# Minibinder variants against a thioredoxin domain-containing protein

The target was a thioredoxin domain-containing protein from Alphaproteobacteria.

Target sequence: MNRRLFLSTASALLLTLSAGPIAIAAEDLVPGFNEAAAAGVPVLVHVTAPWCEVCQAQKPVVAKLVGNGDFASMKKFEVDYDSQKDVLQKLRVQSQSTMVLFKNGKEIDRSIGVSDPGEIEAFLRKAL

Starting binder: SREMTEIETQITMKMIEITGKMIYRIKKETGGKGPKAIREIRKLRRITRIMLPILHTLLRLLQ

Predicted structure:
């Protein structure tokens, strides 16, 4: 009787541990990040704050480009500099206005403080 | 040196953050209008523009 309980308990625990480490290792940087990476689409992570004037200049340019034209498949995730410190630590981002670019789930470049529309577009094209 | 450049960058970014937050608060509280609000915002922008080069020079002297 106890051996059958141990085997069932051990099997459930092993399945939980296997799912647990996989889930922890696959934990999203932000909700939806792993899904976008698995779909093979380019990903932009944009670190902003409402008080950041450079960020406010970047937002309309990014919004116009991402999801349109050559960037139709690109996915954008916005990270708040003040309220999402855990995400900033994982990215090792120290500044608002940072754009981090991913291809196939791997970071390929980042920029800080770039607000010129042509420079933003050139930066995003690195992931295409 | 590379370490000095990183320290200067961190201080610069912190000054921009502090003054940006202060300007944002003034705009939220006053709408960014009126002679007092305009003066305080102008003062804060001038602090960033003038004080960063001075701080950079002082940091170079301390190396």
């Amino acid at each position: 009787m106890n051996r059958r309980l141990f085997l069932s308990t051990a099997s459930a625990l092993l399945l939980t541990l296997s799912a647990g480490p996989i889930a922890i290792a696959a934990e999203d940087l932000v909700p939806g990040f792993n899904e976008a990476a698995a779909a093979g689409v380019p990903v932009l992570v944009h670190v902003t704050a409402p008080w950041c004037e450079v960020c406010q200049a970047q937002k309309p340019v990014v919004a116009k480009l991402v999801g349109n034209g050559d960037f139709a498949s690109m996915k954008k995730f916005e990270v708040d500099y003040d309220s999402q410190k855990d995400v900033l630590q994982k990215l090792r981002v120290q500044s608002q206005s940072t754009m981090v670019l991913f291809k196939n789930g791997k970071e390929i470049d980042r920029s800080i403080g770039v607000s010129d529309p042509g420079e933003i577009e050139a930066f995003l094209r690195k992931a295409l | 040196s590379r370490e000095m450049t990183e320290i200067e960058t961190q201080i610069t970014m912190k000054m921009i953050e502090i003054t940006g937050k202060m300007i944002y608060r003034i705009k939220k509280e006053t709408g960014g209008k009126g002679p007092k609000a305009i003066r305080e915002i102008r003062k804060l922008r001038r602090i960033t523009r003038i004080m960063l080069p001075i701080l950079h020079t002082l940091l170079r002297l301390l190396q």

All structures and outcomes here were computed, and none was tested by experiment.

## The middle of helix 1

The first variant was G20V, at a glycine in the binder's helix 1 that only grazed target W51. Computed binding went down, and the binder could no longer be placed reliably. A branched, nonpolar side chain may have fitted poorly there, and the start remained the working design.

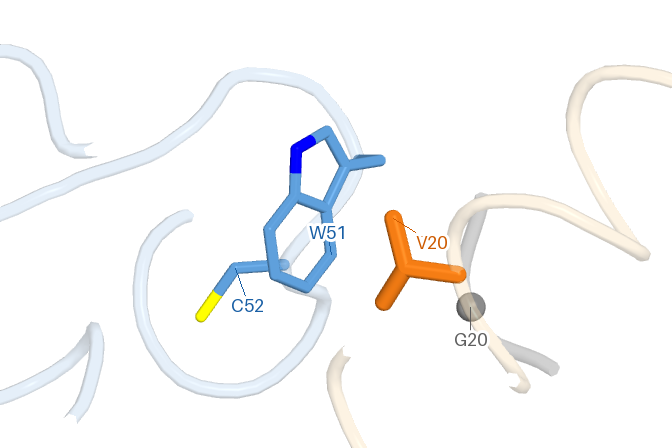
G20V overlaid on the earlier pose near target W51 and C52, with the old residue in gray, the new in orange and the target's residues in blue. Throughout, dashed lines are the polar contacts of just the one model drawn; the text counts only contacts that most of the models share.

G20Q replaced the same glycine, together with K43E and T48L at helix 2 residues that had no lasting target contact. This variant was predicted to stabilize the complex greatly and became the working design. Q20 lay against target W51 and C52 and hydrogen-bonded to Q96 and the backbone of E53 and V54. Binder L48 brushed target E53, while E43 stayed uninvolved.

The pose also shifted: binder I23 met target E53, L52 met V54, and H56 bonded to the backbone of I112, although binder K21 lost its salt bridge to target D82. Glutamine's amide can both donate and accept hydrogen bonds, making Q20 a plausible source of the gain, but no swap was tested alone.

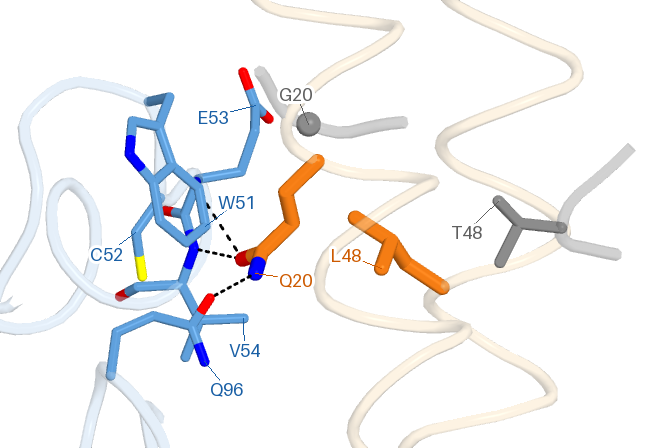
G20Q and T48L with target W51, C52, E53, V54 and Q96.

Next, Q20V, I23T and K27T changed that glutamine, the isoleucine resting on target E53, and a lysine salt-bridged to E53. The calculation strongly disfavored them and gave no dependable pose. Valine cannot make the amide's hydrogen bonds and threonine has no charge, so several holds on E53 probably went at once.

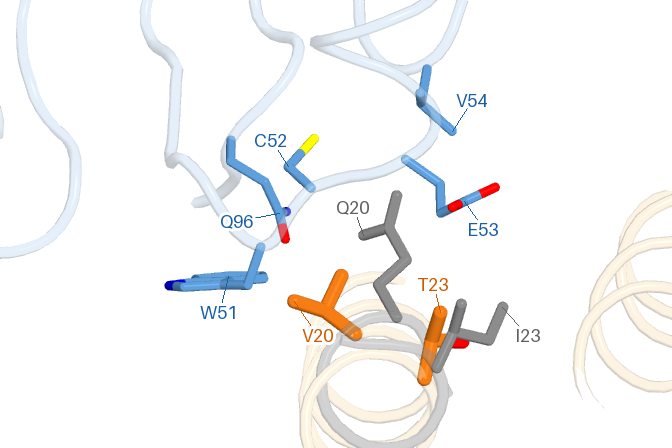
Q20V and I23T overlaid on the earlier pose, with target W51, C52, E53, V54 and Q96.

## Around target W51 and Y81

Binder E17 leaned on target W51 and hydrogen-bonded to Y81, K27 paired with target E53, and L52 covered target V54. Swapping them as E17L, K27R and L52A was expected to reduce affinity sharply. The binder's position became uncertain. Arginine kept the charge, so the missing hydrogen bond at 17 and the smaller side chain at 52 were the more obvious suspects.

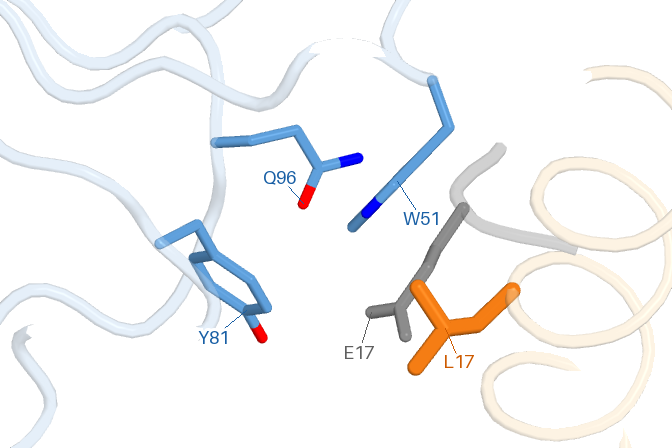
E17L with target W51, Y81 and Q96.

M13F, E17F and L48F put phenylalanines at E17 and at two light contacts, binder M13 by target S95 and I112, and binder L48 by target E53. The combination was predicted to be severely damaging. No reliable arrangement emerged, perhaps because the rigid rings crowded the interface or because the bond to target Y81 was impossible.

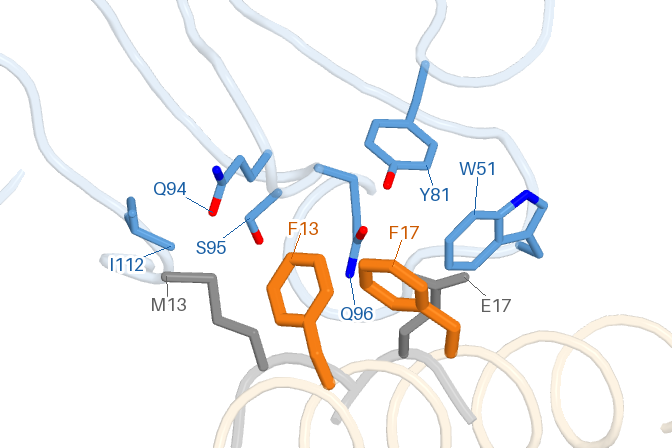
E17F and M13F with target W51, Y81, Q94, S95, Q96 and I112.

## Outside the contact surface

T5I changed a threonine near the start of helix 1 that made no steady contact with the target. The calculation favored it, and it was carried into the working design. I5 made no contact either, though binder Q20 now rested against target E53 and lost its bond to Q96. The contacts did not explain the gain; isoleucine's somewhat better helix propensity was one possibility.

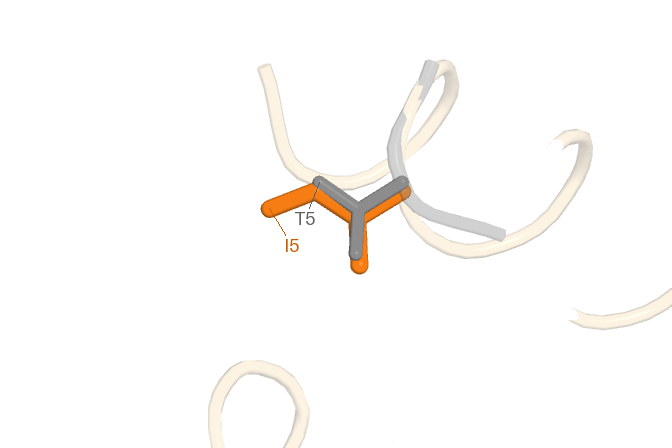
T5I, with no target residue close enough to draw.

E8A removed a helix 1 glutamate that also lacked a target partner. Computed binding was essentially unchanged, and the swap was not kept. Alanine likewise stayed clear of the target, suggesting that this charge mattered little.

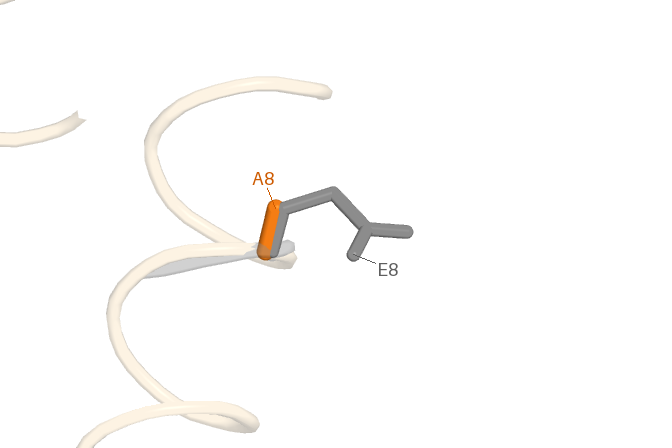
E8A, with no target residue in range.

In helix 2, M51Q replaced a methionine with no persistent target contact. The swap was predicted to be tolerated, without enough benefit to be adopted. Glutamine, similar in length but polar, found no partner either.

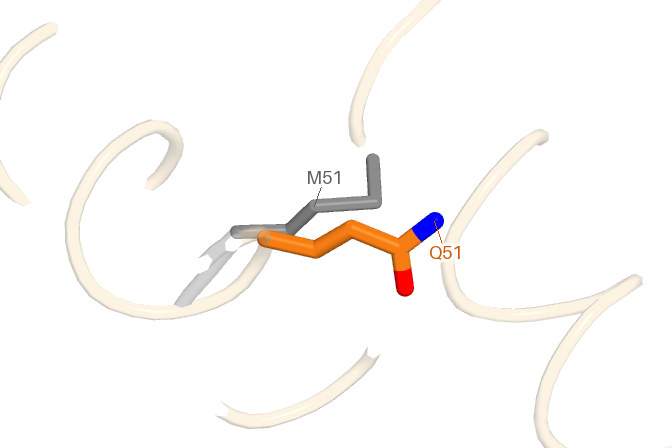
M51Q, with no target residue nearby to show.

## The target backbone at I112 and G113

Binder H56 now hydrogen-bonded to the backbone of target I112 and G113. H56Q came with E17P and K27I, which altered the binder's links to target W51, Y81 and E53. Together they were predicted to destabilize the complex badly, leaving no trustworthy pose. Proline probably disturbed helix 1 and isoleucine could not form a salt bridge, so little could be concluded about glutamine at 56.

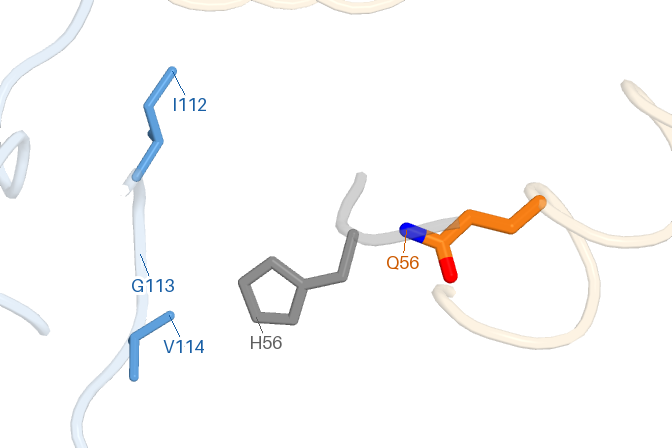
H56Q overlaid on the earlier pose, with target I112, G113 and V114.

## The P50 to E53 segment of the target

Y24W enlarged the binder tyrosine that lay across target P50 and W51. It was expected to reduce affinity. Tryptophan kept the W51 contact but lost P50; elsewhere, binder Q20 regained target Q96 and H56 lost its bond to target G113. The larger ring apparently fitted this spot less well.

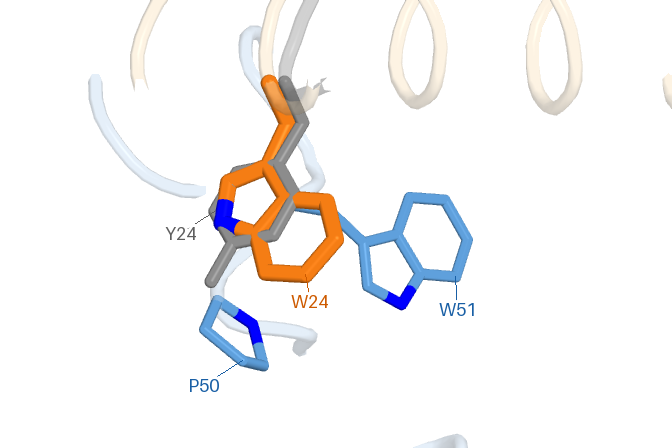
Y24W with target P50 and W51.

Y24K exchanged the same ring on P50 and W51 for a flexible, charged chain. Computed binding fell steeply. Lysine also reached only W51, and binder Q20 no longer pressed against target E53. Both single swaps had lost P50, suggesting that tyrosine's flat ring was well sized to cover the proline and tryptophan together.

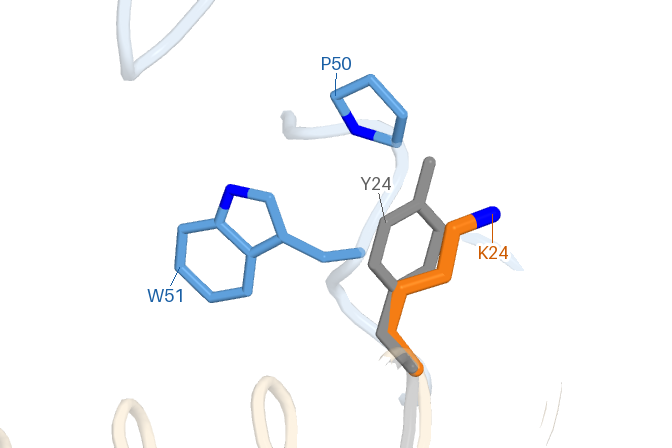
Y24K with target P50 and W51.

Y24D, K27M and L52V changed that tyrosine, the lysine paired with target E53, and the leucine on target V54. The calculation heavily disfavored this variant and could not settle its placement. Less nonpolar surface and an added negative charge near E53, with the lysine gone, offered a likely explanation.

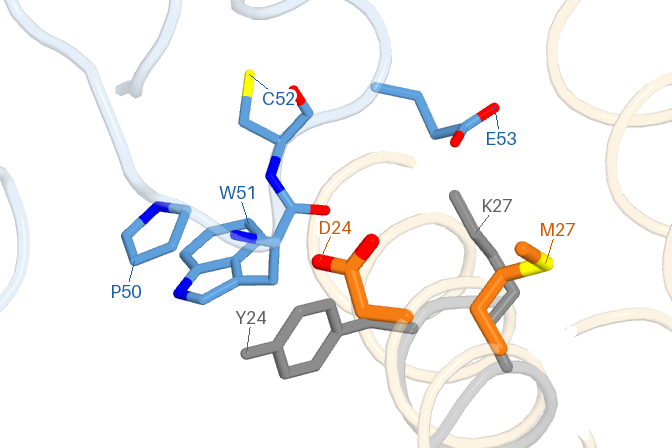
Y24D and K27M overlaid on the earlier pose, with target P50, W51, C52 and E53.

Binder K21 lay along target W51, while I23 touched target E53 and R45 formed a salt bridge with it. With K21H, I23P and R45Y, the complex was predicted to be far less stable. The pose was unresolved. A mid-helix proline or the loss of arginine's charge could each have been responsible.

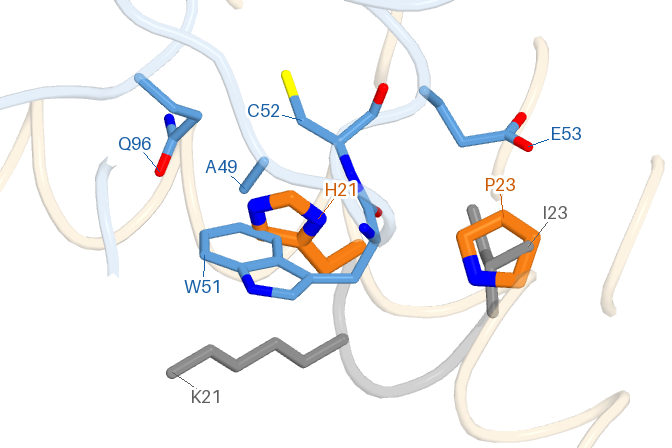
K21H and I23P overlaid on the earlier pose, with target A49, W51, C52, E53 and Q96.

## Helix 2 and its partners on helix 1

I38T made a helix 2 residue with no steady target contact more polar. The calculation was indifferent, so the working design kept isoleucine. Threonine did not engage the target either, consistent with a position outside the interface.

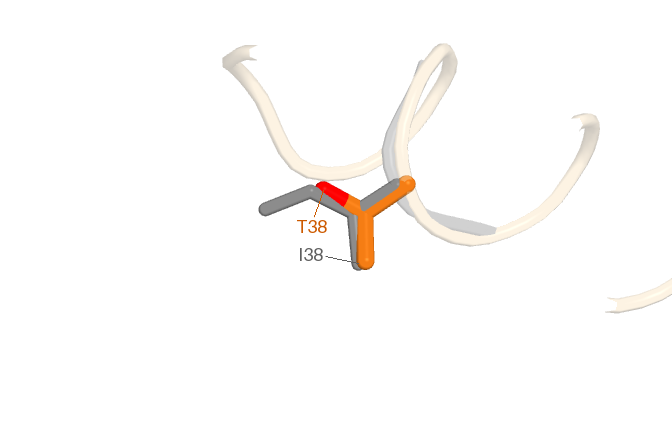
I38T, with no target residue close enough to appear.

E17Q, Q20L and Y24I altered binder residues that surrounded target W51 and also reached Y81, P50 and the stretch from C52 to V54. A large drop in affinity was predicted, with no well-defined binding mode. Leucine lacked the amide that bonded to the target backbone, and isoleucine lacked the ring; either loss may have obscured any effect of the milder E17Q.

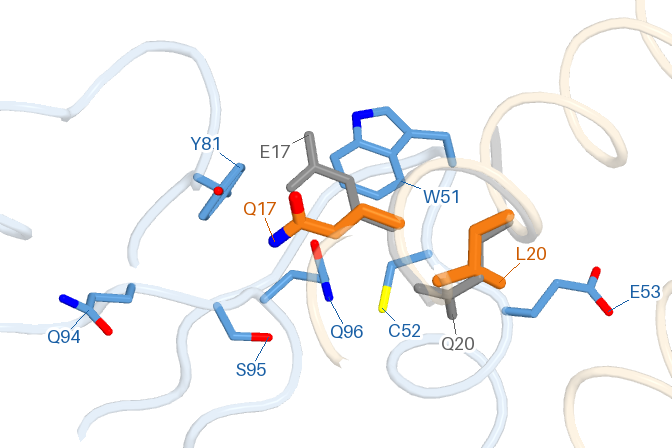
Q20L and E17Q overlaid on the earlier pose, with target W51, C52, E53, Y81, Q94, S95 and Q96.

K27P, L48Y and L55E replaced the lysine bridging to target E53 and two leucines that skimmed target E53 and I112, respectively. These swaps were predicted to be very damaging. P27 lost target contact, Y48 grazed target E53 and V54, and E55 grazed target S95. Binder Q20 lost its close fit against target C52 and E53 and its backbone bond to V54. Binder E17 moved against target Y81 and near the like-charged D82, which paired with binder K21 again. The binder seemed to have slipped back toward its starting pose.

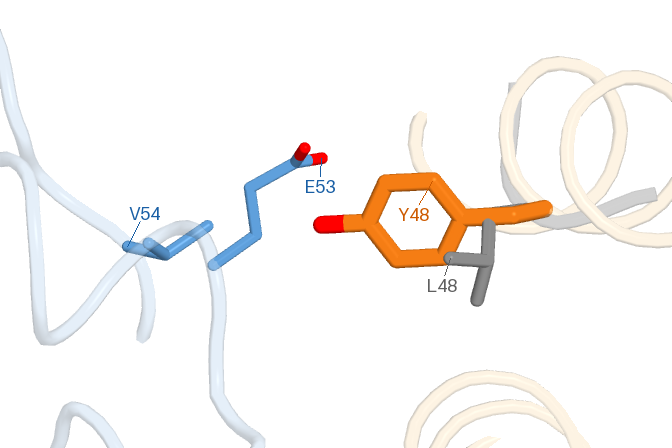
L48Y with target E53 and V54, the old binder overlaid on the new pose.

E17F, I23L and Y24R changed the binder's contacts with target W51 and Y81, with E53, and with P50 and W51, respectively. Computed binding went down markedly, and no credible pose was found. The Y24 ring and the hydrogen-bonding group at 17 were both gone, which probably mattered more than the conservative I23L.

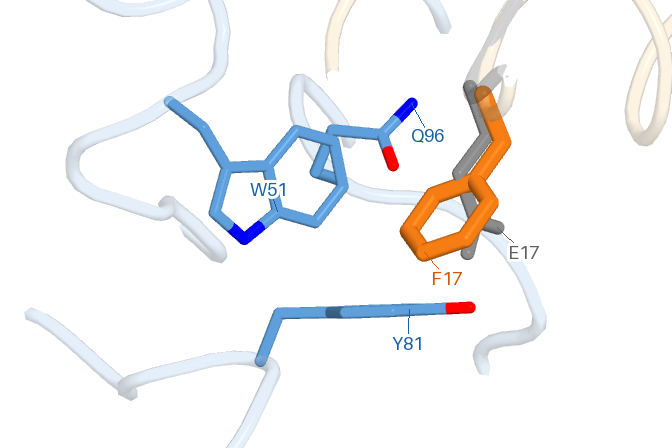
E17F overlaid on the earlier pose, with target W51, Y81 and Q96.

I23Y, L52M and H56Y replaced the binder residues on target E53, V54 and the I112–G113 backbone. The calculation disfavored them by a wide margin. Y23 and M52 made only glancing contact with their partners, and Y56 lay against G113 and bonded to its backbone but not to that of I112. Binder Q20 lost its hold on target C52 and E53, while E17 moved against target Y81 and K21 paired with target D82. The bulkier rings may have pushed the binder out of register.

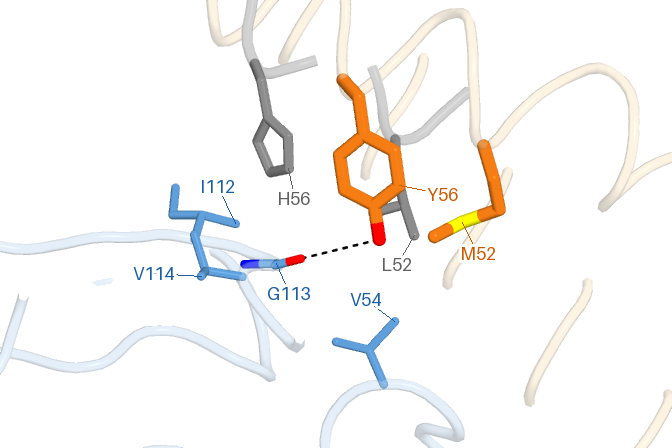
H56Y and L52M with target V54, I112, G113 and V114.

## The whole interface

The best design carried T5I, G20Q, K43E and T48L. It had a confidently modelled interface and was predicted to bind far better than the start.

Final binder: SREMIEIETQITMKMIEITQKMIYRIKKETGGKGPKAIREIRELRRILRIMLPILHTLLRLLQ

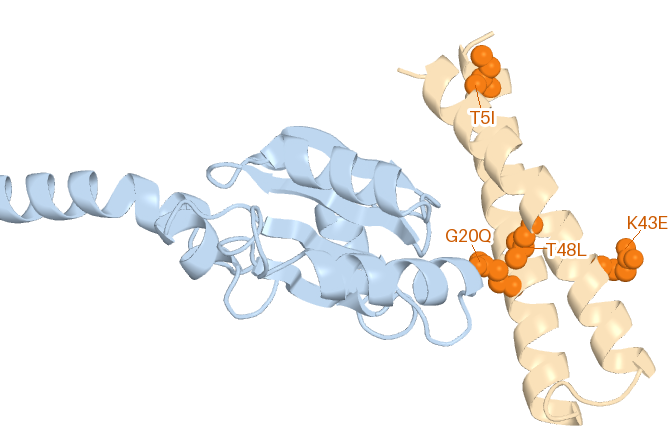
The final complex, with the target in pale blue, the binder in pale orange and the side chains that differ from the start as orange spheres.

The predictions favored a binder that gripped the target from P50 to V54. Glutamine at binder position 20 sat at the center, bonding to the backbone of target E53 and V54. Tyrosine at 24 covered target P50 and W51, and it outperformed tryptophan and lysine in single swaps.

Support for the other positions came from modelled contacts and combined swaps, so it was less direct. Binder E17 and K21 flanked target W51, with E17 bonding to Y81. Target E53 was met by positive side chains at 27 and 45 and by nonpolar I23. Binder M13, L52 and L59 supplied nonpolar contact with target S95, V54 and I112, respectively, while H56 bonded to the backbone of target I112 and G113.

The calculation disfavored valine at 20, and combinations that put prolines in helix 1, added bulky rings at the interface or removed the charges facing target E53. Regaining the salt bridge to target D82 did not make up for loosening Q20. Away from the target, binder positions 8, 38 and 51 tolerated the swaps tried, and isoleucine was favored at 5.